# A nanobody on a Tm-1-like ATP-binding domain, side chain by side chain

The target is a Tm-1-like ATP-binding domain-containing protein from Bacillota, and the sequence here may be just one domain of it. The binder is a nanobody, a single antibody domain that meets its target mainly through three loops, CDR1, CDR2 and CDR3. Residues in both chains are numbered sequentially from the first one shown.

Target sequence: MKTVAIAGPFDTKGTEYLYAKELIESLELNAYTIHTGVSKSTFKPDISNEEVVKAAGRSMKVLAQEKNLELTTEVLSKGMENLIPKLYEEGKFNGIIFSSILLAVV

Starting nanobody: EVQLVESGGGLVQPGGSLRLSCAASGFTSSFYTTAWFRQAPGKEREGVSGILGGKVFIYYADSVKGRFTISSDNAKNTVYLQMNSLRPEDTAVYYCARGDILMFDGTLLPLNVYWGKGTLVTVSS

Predicted complex (target, then binder):
């Protein structure tokens, strides 16, 4: 059975991402969810935003204390650059969709 | 205003090379999926290659593997498609797309994207 990674901010669009996850699963595919938002996910992801920032050598606890949204977003982006290729090489998924700001328009 | 502008198309002989460029402007993030699609006369549009971020995840259609290379220059907000060993069947209008693109199971599926206007590539003797 093939696996699709769904990456995006599950804090602001959590309902939409959860629906997408359920749709993928209804097609007899596995969904692998990667939370890239700055806040708490609205459902339990397979990969948390803490794991994402840890892949960039940072901690979400420390970033949250600094209250610097721009830095946190930059760290999340760097974390994804390091983490996604590693997860793919480990066989965690066969394909991916990364949500940009455009996903909200569907 | 968001804009994607393709360039680099032209007429080339079989076995030749071209490099396509997709210059993006007006986007507020640097972390996107960008992909090339092509449409030959009388055929449906098909996915050619895609890239997430600078090189986080890269996809090639089987028909172009080993001949085409996708790359990104994030400083210039530009994605390139280097096309080598061109064949007559590569003749098409090539479109750049950026946004939410599923790269899965031999397929590029554009879900919510901006499109360029296209650049014509003709491979003919």

Every structure and every ranking below is computed; they reflect how good an interface looks to a model, and no experiment stands behind them.

## The surface and the starting design

The nanobody sits on a largely greasy patch of the target. At its center is a strand running from Gly95 to Phe98. On one side lies a helix that includes Met80, Glu81, Ile84 and Tyr88, and after the strand comes a loop that starts with Ser99 and Ser100.

CDR3 does much of the work in the starting model. The binder's Met103 pairs backbone to backbone with target Ile96, its Phe104 nestles among Lys2, Val4, Leu29, Asn94 and Gly95, and its Asp105 forms a salt bridge with Lys2. The binder's Asp100 reaches the serine loop. From CDR2, Val56 meets the helix at Glu81, Ile84 and Pro85, while Phe57 covers Tyr88, Phe93 and Ile96. CDR1 adds Phe31, against Met80, Glu81 and Phe98.

Each candidate below changes one or two residues of the best design so far, called the template.

## Around the central strand

Shown here is the binder carrying glycine 99 to leucine, in CDR3, which is predicted to underperform the template by a wide margin. The template stays as it is. Gly99 only grazes target Phe98, and the model finds no dependable placement for the leucine that replaces it. A likely reason is bulk: leucine brings a sizeable side chain to a spot where glycine has none.

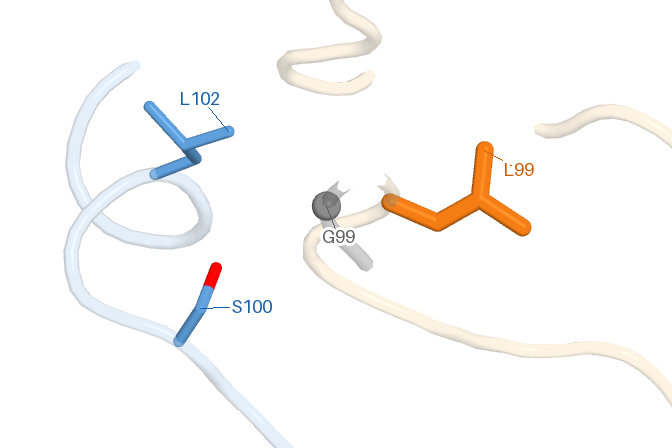
Glycine 99 to leucine, with the variant laid onto the earlier design's pose: old side chain in gray, new one in orange, and target Ser100 and Leu102 in blue. In every panel, a dashed line is a polar contact in that particular model; a bond that most other predictions lack is treated as absent in the text.

Annotation for phenylalanine 57 to valine, in CDR2: strongly affinity-reducing, by prediction. The template is kept. Phe57 rests on target Tyr88, Phe93 and Ile96, and Val57 holds none of them steadily. The whole pose shifts, and the binder's Phe104 loses Asn94. Valine is smaller and has no aromatic ring, so it probably cannot cover the same greasy surface.

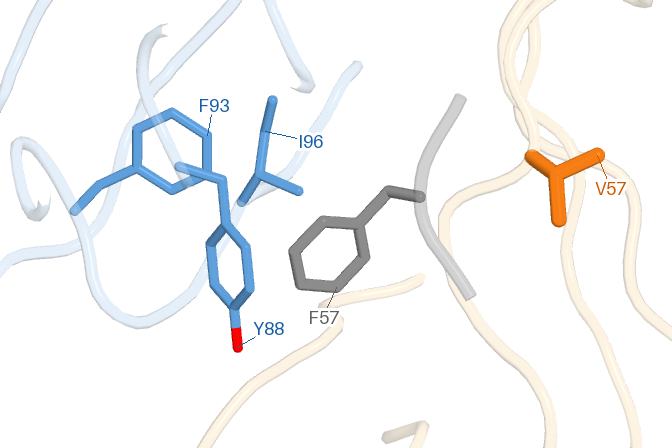
Phenylalanine 57 to valine, beside target Tyr88, Phe93 and Ile96.

Carrying threonine 33 to glutamine, in CDR1, the binder is expected to attach to the target less firmly, and the template is unchanged. Yet the new residue makes more contacts. Thr33 only brushes target Phe98, whereas Gln33 lies against Ile97 and Phe98, and its side chain hydrogen-bonds to the backbone of Phe98. The binder's Leu102 also picks up Val4. In exchange, Phe31 loses Glu81, Tyr32 loses Ser100 and Val56 loses Pro85. Perhaps the longer glutamine displaces neighbors that matter more than what it gains.

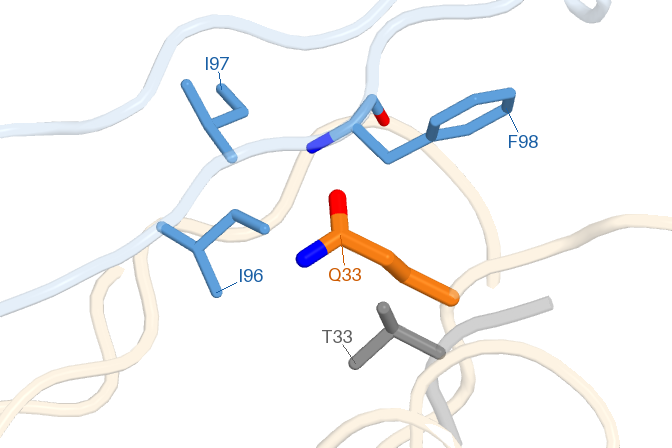
Threonine 33 to glutamine, beside target Ile96, Ile97 and Phe98.

## Where CDR2 and CDR3 meet the target

Shown here is the binder carrying serine 29 to phenylalanine and glycine 53 to tryptophan, which is predicted to outperform the template. Both edits are carried forward. Neither original residue has a steady contact, and Phe29 has none either. Trp53, however, spreads over target Ala7, Met80 and Phe98, and its side chain hydrogen-bonds to the backbone of Ser99. The pose shifts: Val56 trades Pro85 for Met80, Phe57 gains Pro85 and Phe98, and Phe31 loses Glu81 and Phe98. Tryptophan's broad aromatic surface suits this greasy patch, which may explain the gain, but the two edits arrive together and the credit cannot be divided.

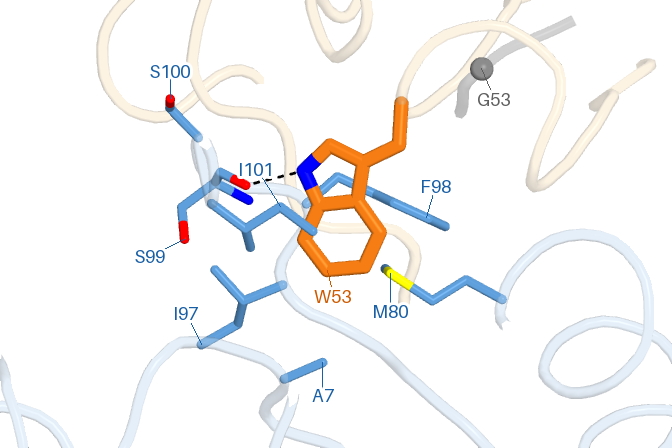
Glycine 53 to tryptophan, with target Ala7, Met80, Phe98 and Ser99 among the residues drawn.

Annotation for tryptophan 53 to glutamine with methionine 103 to phenylalanine: strongly affinity-reducing, as modelled. The template keeps Trp53 and Met103. Gln53 retains only Phe98 of the tryptophan's contacts. Phe103 still touches target Tyr88 and Ile96 and keeps its backbone hydrogen bond to Ile96, but gives up Phe98. Elsewhere, Phe57 swaps Pro85 and Phe98 for Ile96, and the binder's Ile101 loses its backbone pairing with Phe98. Glutamine's smaller, polar side chain is a plausible culprit, though the pair cannot be separated.

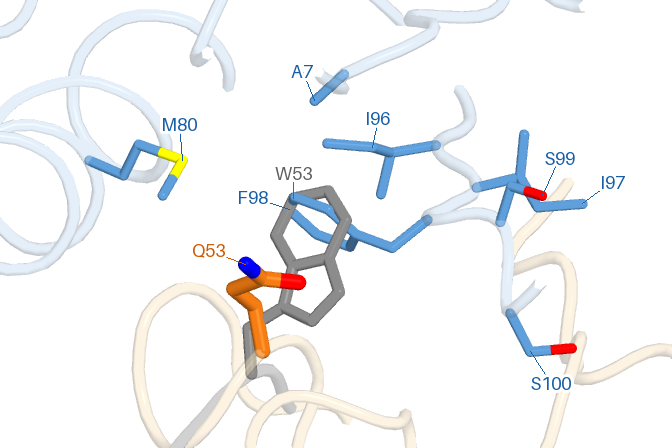
Tryptophan 53 to glutamine, with target Ala7, Met80, Phe98 and Ser99 among the residues drawn.

Carrying isoleucine 101 to aspartate, in CDR3, the binder is expected to attach to the target much less firmly. The template does not change. Ile101 pairs backbone to backbone with target Phe98, and with Asp101 the model no longer settles on a reliable arrangement. A negative charge is probably unwelcome so close to this greasy strand. The contacts alone don't prove it, since the bond being lost belongs to the backbone rather than the side chain.

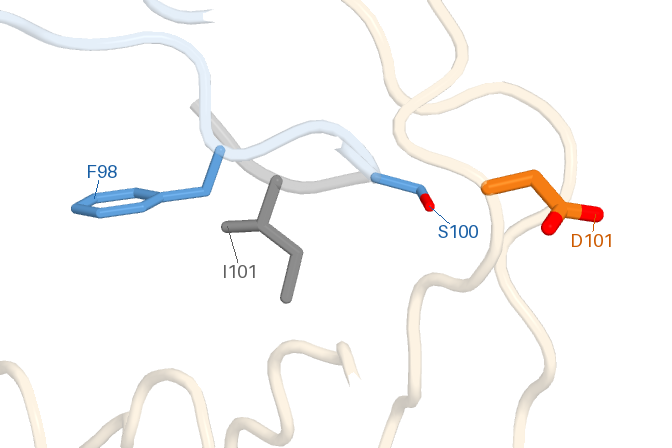
Isoleucine 101 to aspartate, with the variant laid onto the earlier design's pose, beside target Phe98 and Ser100.

Shown here is the binder carrying glycine 99 to aspartate and phenylalanine 104 to leucine, which is predicted to fall far short of the template, so neither edit is kept. Gly99 again starts with only a light touch on Phe98, while Phe104 lies against target Lys2 and Val4. Neither replacement finds a position the model trusts. Leucine lacks the ring that phenylalanine offers, and aspartate adds size and charge where there was neither; either could be responsible.

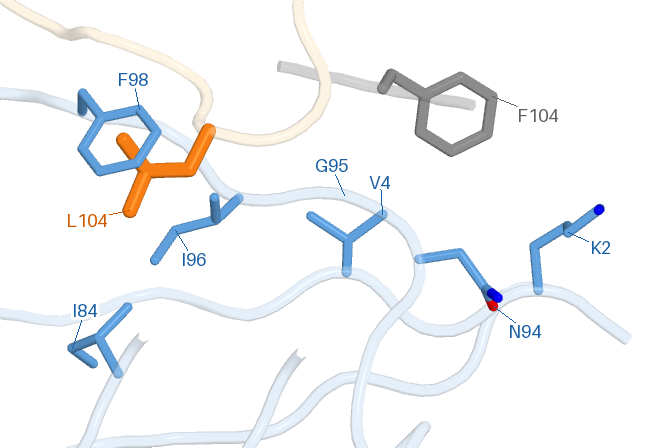
Phenylalanine 104 to leucine, with the variant laid onto the earlier design's pose, and target Lys2, Val4 and Asn94 among the residues drawn.

Annotation for valine 56 to phenylalanine with methionine 103 to serine: strongly affinity-reducing, by prediction. The template stands. Val56 fits against Met80, Glu81 and Ile84 on the target's helix. Met103 covers Tyr88, Ile96 and Phe98 while its backbone bonds to Ile96. Both new side chains are left without a trustworthy placement. Serine is short and polar, a poor substitute for methionine on greasy neighbors, but the larger Phe56 may be just as much to blame.

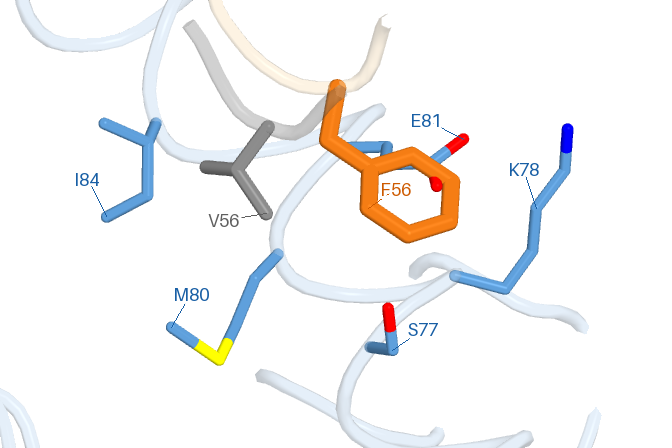
Valine 56 to phenylalanine, with the variant laid onto the earlier design's pose, and target Met80, Glu81 and Ile84 among the residues drawn.

Carrying aspartate 100 to glycine and methionine 103 to phenylalanine, the binder is expected to attach to the target much less firmly, and the template again stays put. Asp100 sits against target Ser99; Gly100 instead forms a backbone pair with Phe98. Phe103 leaves Tyr88, Ile96 and Phe98 for Lys2, Val4 and Leu29, and the pose shifts with it. Thr33 gains Phe98, Leu52 gains Ile96 and Trp53 gains Ile84, but Trp53 and Phe57 both lose Phe98, as does the backbone of Ile101. The bulky ring at 103 may favor this other arrangement, though the loss of the acidic side chain could contribute.

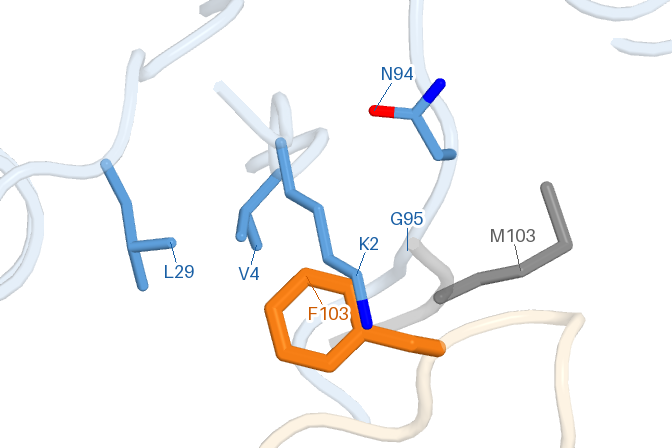
Methionine 103 to phenylalanine, with the old binder laid onto the new pose, beside target Lys2, Val4, Leu29, Asn94 and Gly95.

## The CDR1 side and the serine loop

Shown here is the binder carrying phenylalanine 31 to tyrosine, which is predicted to match the template. The edit is not carried forward. Phe31 lightly touches target Ser77 and Met80, while Tyr31 leans on Leu103, and Thr33 gains Phe98. The aromatic ring is retained, which may be why the added hydroxyl makes so little difference.

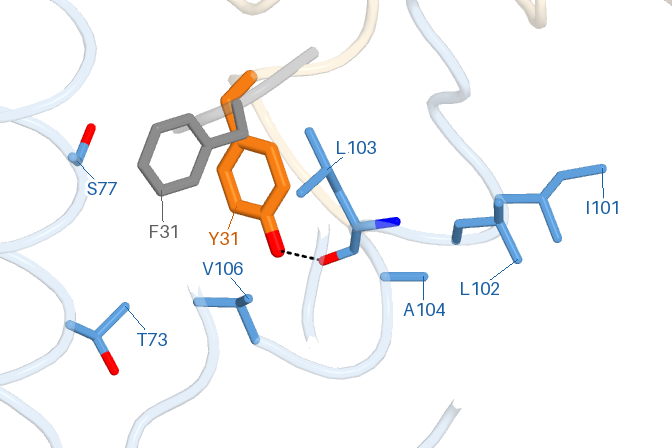
Phenylalanine 31 to tyrosine, with target Ser77, Leu102 and Leu103 among the residues drawn.

Annotation for threonine 33 to serine: affinity-enhancing, by prediction. Ser33 joins the template. The contacts hardly move: Thr33 skims target Phe98, and Ser33 skims Phe98 and Ser100. They do not really explain the gain. Serine is slightly smaller than threonine, so a little relief from crowding is one possibility, and it would agree with the poorer showing of the larger glutamine here.

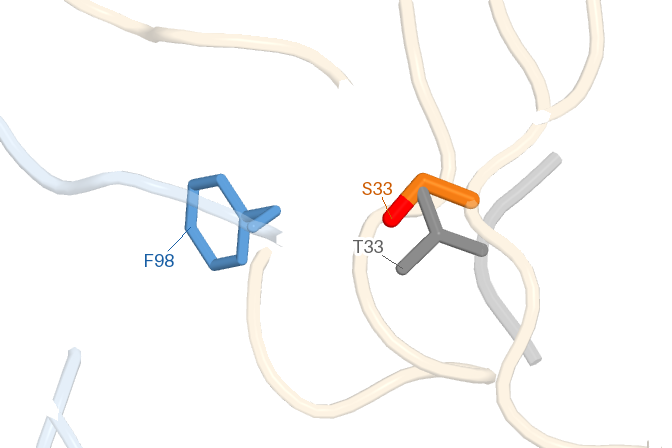
Threonine 33 to serine, beside target Phe98.

Carrying tryptophan 53 to glycine and methionine 103 to proline, the binder is expected to attach to the target much less firmly. Trp53 and Met103 remain in the template. Trp53 covers target Ala7, Met80, Phe98 and Leu103 and bonds to the backbone of Ser99; Met103 touches Tyr88 and Ile96 and pairs with the backbone of Ile96. The model places neither replacement with any confidence. Glycine has no side chain to cover the patch, and proline stiffens the backbone where pairing matters, so both edits are suspects.

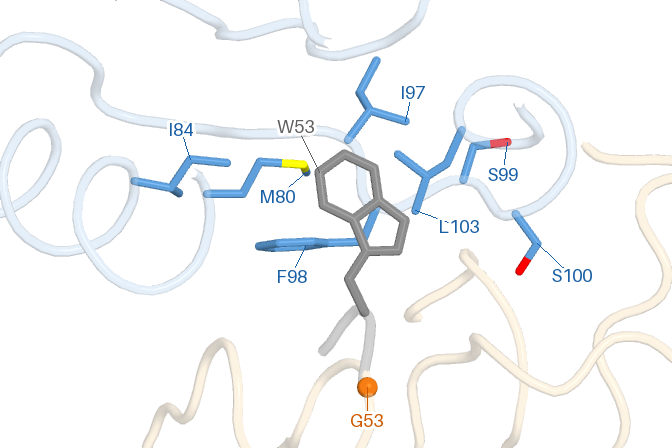
Tryptophan 53 to glycine, with the variant laid onto the earlier design's pose, and target Met80, Phe98 and Ser99 among the residues drawn.

Shown here is the binder carrying tyrosine 32 to phenylalanine, which is predicted to perform on a par with the template. The template keeps Tyr32. Tyrosine and phenylalanine both rest against target Ser100, and no other contact changes. The hydroxyl, the only difference between them, seems dispensable here.

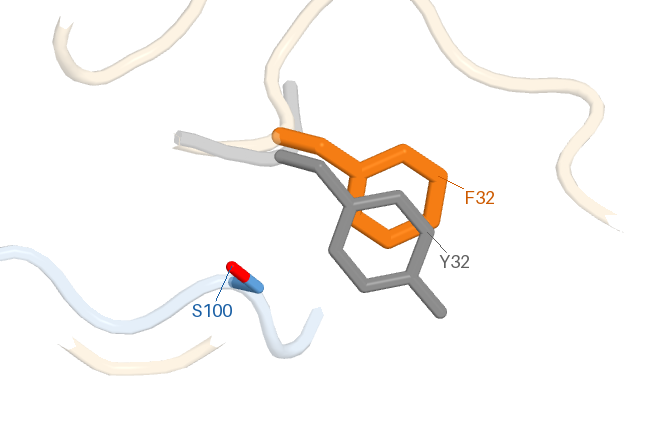
Tyrosine 32 to phenylalanine, beside target Ser100.

Annotation for phenylalanine 57 to tyrosine with aspartate 100 to glutamate: affinity-enhancing, as modelled. Both edits enter the template. Tyr57 keeps Pro85, Tyr88 and Phe98 and adds Ile84. Asp100 hydrogen-bonds to Ser99 and to the backbone of Ser100; Glu100 gives up the bond to Ser99, keeps the one to the Ser100 backbone and adds another to the Ser100 side chain. Trp53 gains Ile96 and Leu102 but loses Met80. Each edit preserves the character of its side chain, aromatic or acidic, while extending it slightly, which may be why the change is tolerated so well. Which one matters more is unknown.

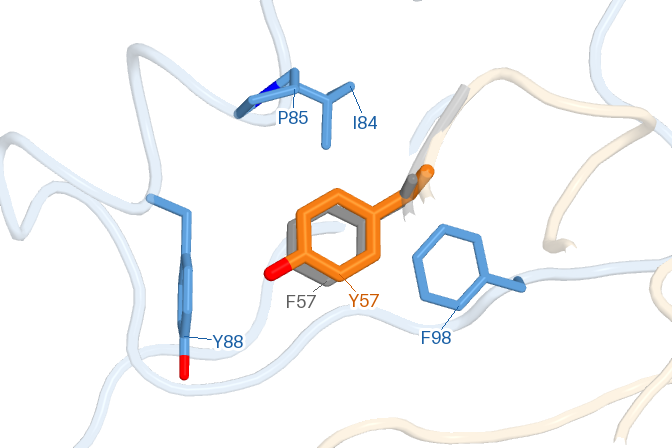
Phenylalanine 57 to tyrosine, beside target Ile84, Pro85, Tyr88 and Phe98.

## The strand and the helix again

Carrying leucine 102 to valine and glycine 106 to leucine, both in CDR3, the binder is expected to attach to the target much less firmly. The template is left alone. Val102 still lies on target Ile97, as Leu102 does, and Leu106 makes fuller contact with Tyr88 than Gly106. Even so, the pose shifts. Phe104 gains Gly95, but Phe31 loses Leu103, Trp53 loses Leu102 and Glu100 loses its bond to the backbone of Ser100. The extra bulk at 106 may push the loop out of place, though the edit at 102 cannot be cleared.

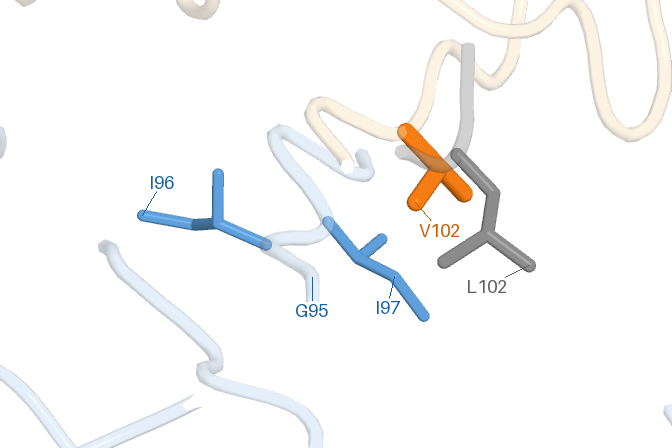
Leucine 102 to valine, beside target Gly95, Ile96 and Ile97.

Shown here is the binder carrying leucine 52 to serine and tyrosine 57 to histidine, which is predicted to underperform the template by a wide margin. Leu52 and Tyr57 stay. Leu52 sits on target Phe98, and Tyr57 spans Ile84, Pro85, Tyr88 and Phe98. With both replaced, the model cannot settle either side chain. Both new residues are more polar than this greasy surface is likely to favor, and the blame cannot be split.

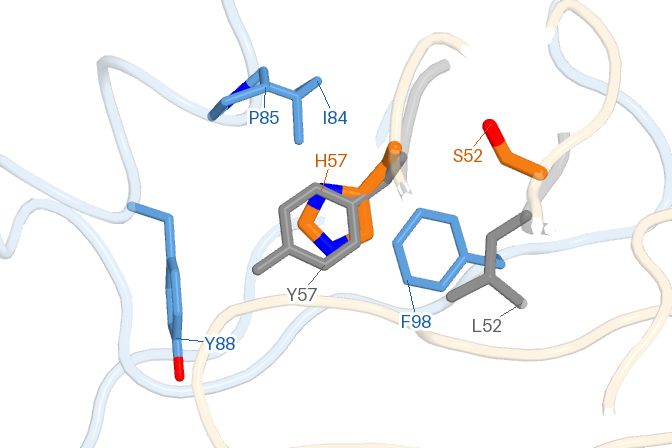
Tyrosine 57 to histidine and leucine 52 to serine, with the variant laid onto the earlier design's pose, beside target Ile84, Pro85, Tyr88 and Phe98.

Annotation for valine 56 to leucine with glutamate 100 to phenylalanine: strongly affinity-reducing, by prediction. The template is retained. Val56 holds target Met80, Glu81 and Ile84, and Glu100 holds Ser99 and Ser100, with hydrogen bonds to the latter. Neither substitute gets a convincing position. Phenylalanine cannot replace glutamate's hydrogen bonds, which is a likely part of the problem, but the edit at 56 may share in it.

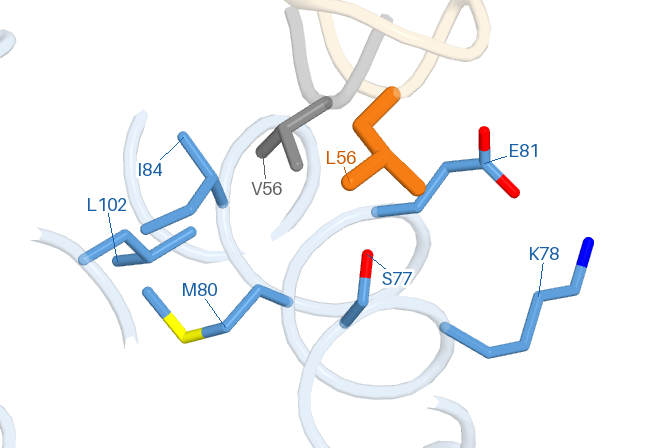
Valine 56 to leucine, with the variant laid onto the earlier design's pose, and target Met80, Glu81 and Ile84 among the residues drawn.

Carrying tyrosine 57 to serine, the binder is expected to attach to the target much less firmly, and Tyr57 remains in the template. Tyr57's contacts with Ile84, Pro85, Tyr88 and Phe98 all disappear, and Ser57 makes no lasting ones of its own. The binder's Lys55 also loses Glu81. This edit comes alone, so the predicted loss belongs to position 57, probably because serine is too small and polar to stand in for the ring.

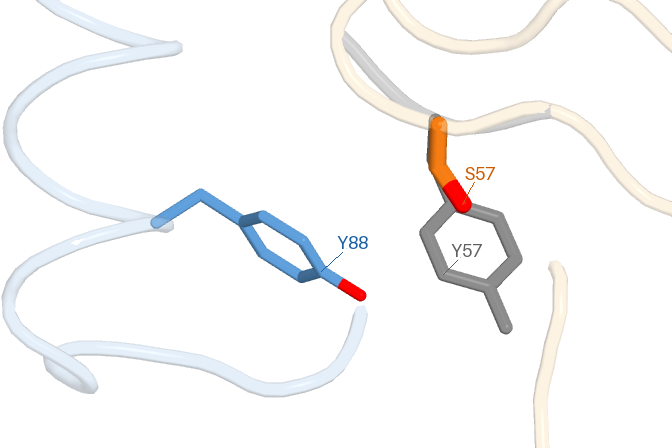
Tyrosine 57 to serine, with the old binder laid onto the new pose, beside target Tyr88.

## The complete interface

The best design is therefore the template with Phe29, Ser33, Trp53, Tyr57 and Glu100. It is predicted to be far better than the starting nanobody, and its modelled interface is confident. Phe29, which had no steady contact when introduced, now touches target Val105.

Best design: EVQLVESGGGLVQPGGSLRLSCAASGFTFSFYSTAWFRQAPGKEREGVSGILWGKVYIYYADSVKGRFTISSDNAKNTVYLQMNSLRPEDTAVYYCARGEILMFDGTLLPLNVYWGKGTLVTVSS

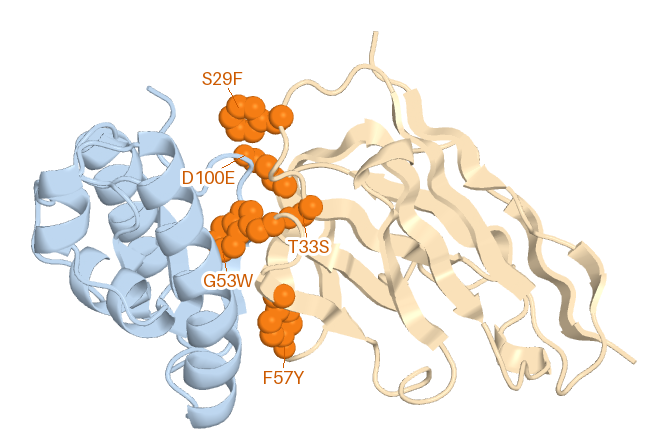
The whole complex, with the target in pale blue, the binder in pale orange, and the side chains that differ from the start as orange spheres.

## What this target wants from a binder

The predictions favor large aromatic side chains from CDR2 against the target's strand and helix. Position 57 is the clearest case: phenylalanine and tyrosine serve well, while valine and serine, each tested alone, are strongly disfavored. Tryptophan at 53 looks valuable too, though every change there came with a second edit.

In CDR3, the predictions favor keeping the backbone pairing with target Ile96 and Phe98. That means avoiding aspartate at 101 and, less certainly, leaving Met103 alone, since phenylalanine, serine and proline there all appeared in poor pairs. Phe104 on Lys2 and Val4 also seems worth keeping, again on paired evidence. Asp105, never edited, offers a negative charge to Lys2.

The serine loop appears to suit an acidic residue at 100, with glutamate part of a favorable pair and glycine and phenylalanine part of unfavorable ones. Near Phe98, position 33 favors a small side chain: serine over threonine, and threonine over glutamine. Position 99 favors glycine, and leucine there is best avoided. Val56, Leu52, Leu102 and Gly106 are safer left as they are, although no edit at those positions was tested alone. Positions 31 and 32 look more forgiving, accepting either phenylalanine or tyrosine.

Overall, the predictions favor broad greasy cover over the strand and helix, acidic groups for the serine loop and Lys2, and little added bulk where CDR3 has only glycine.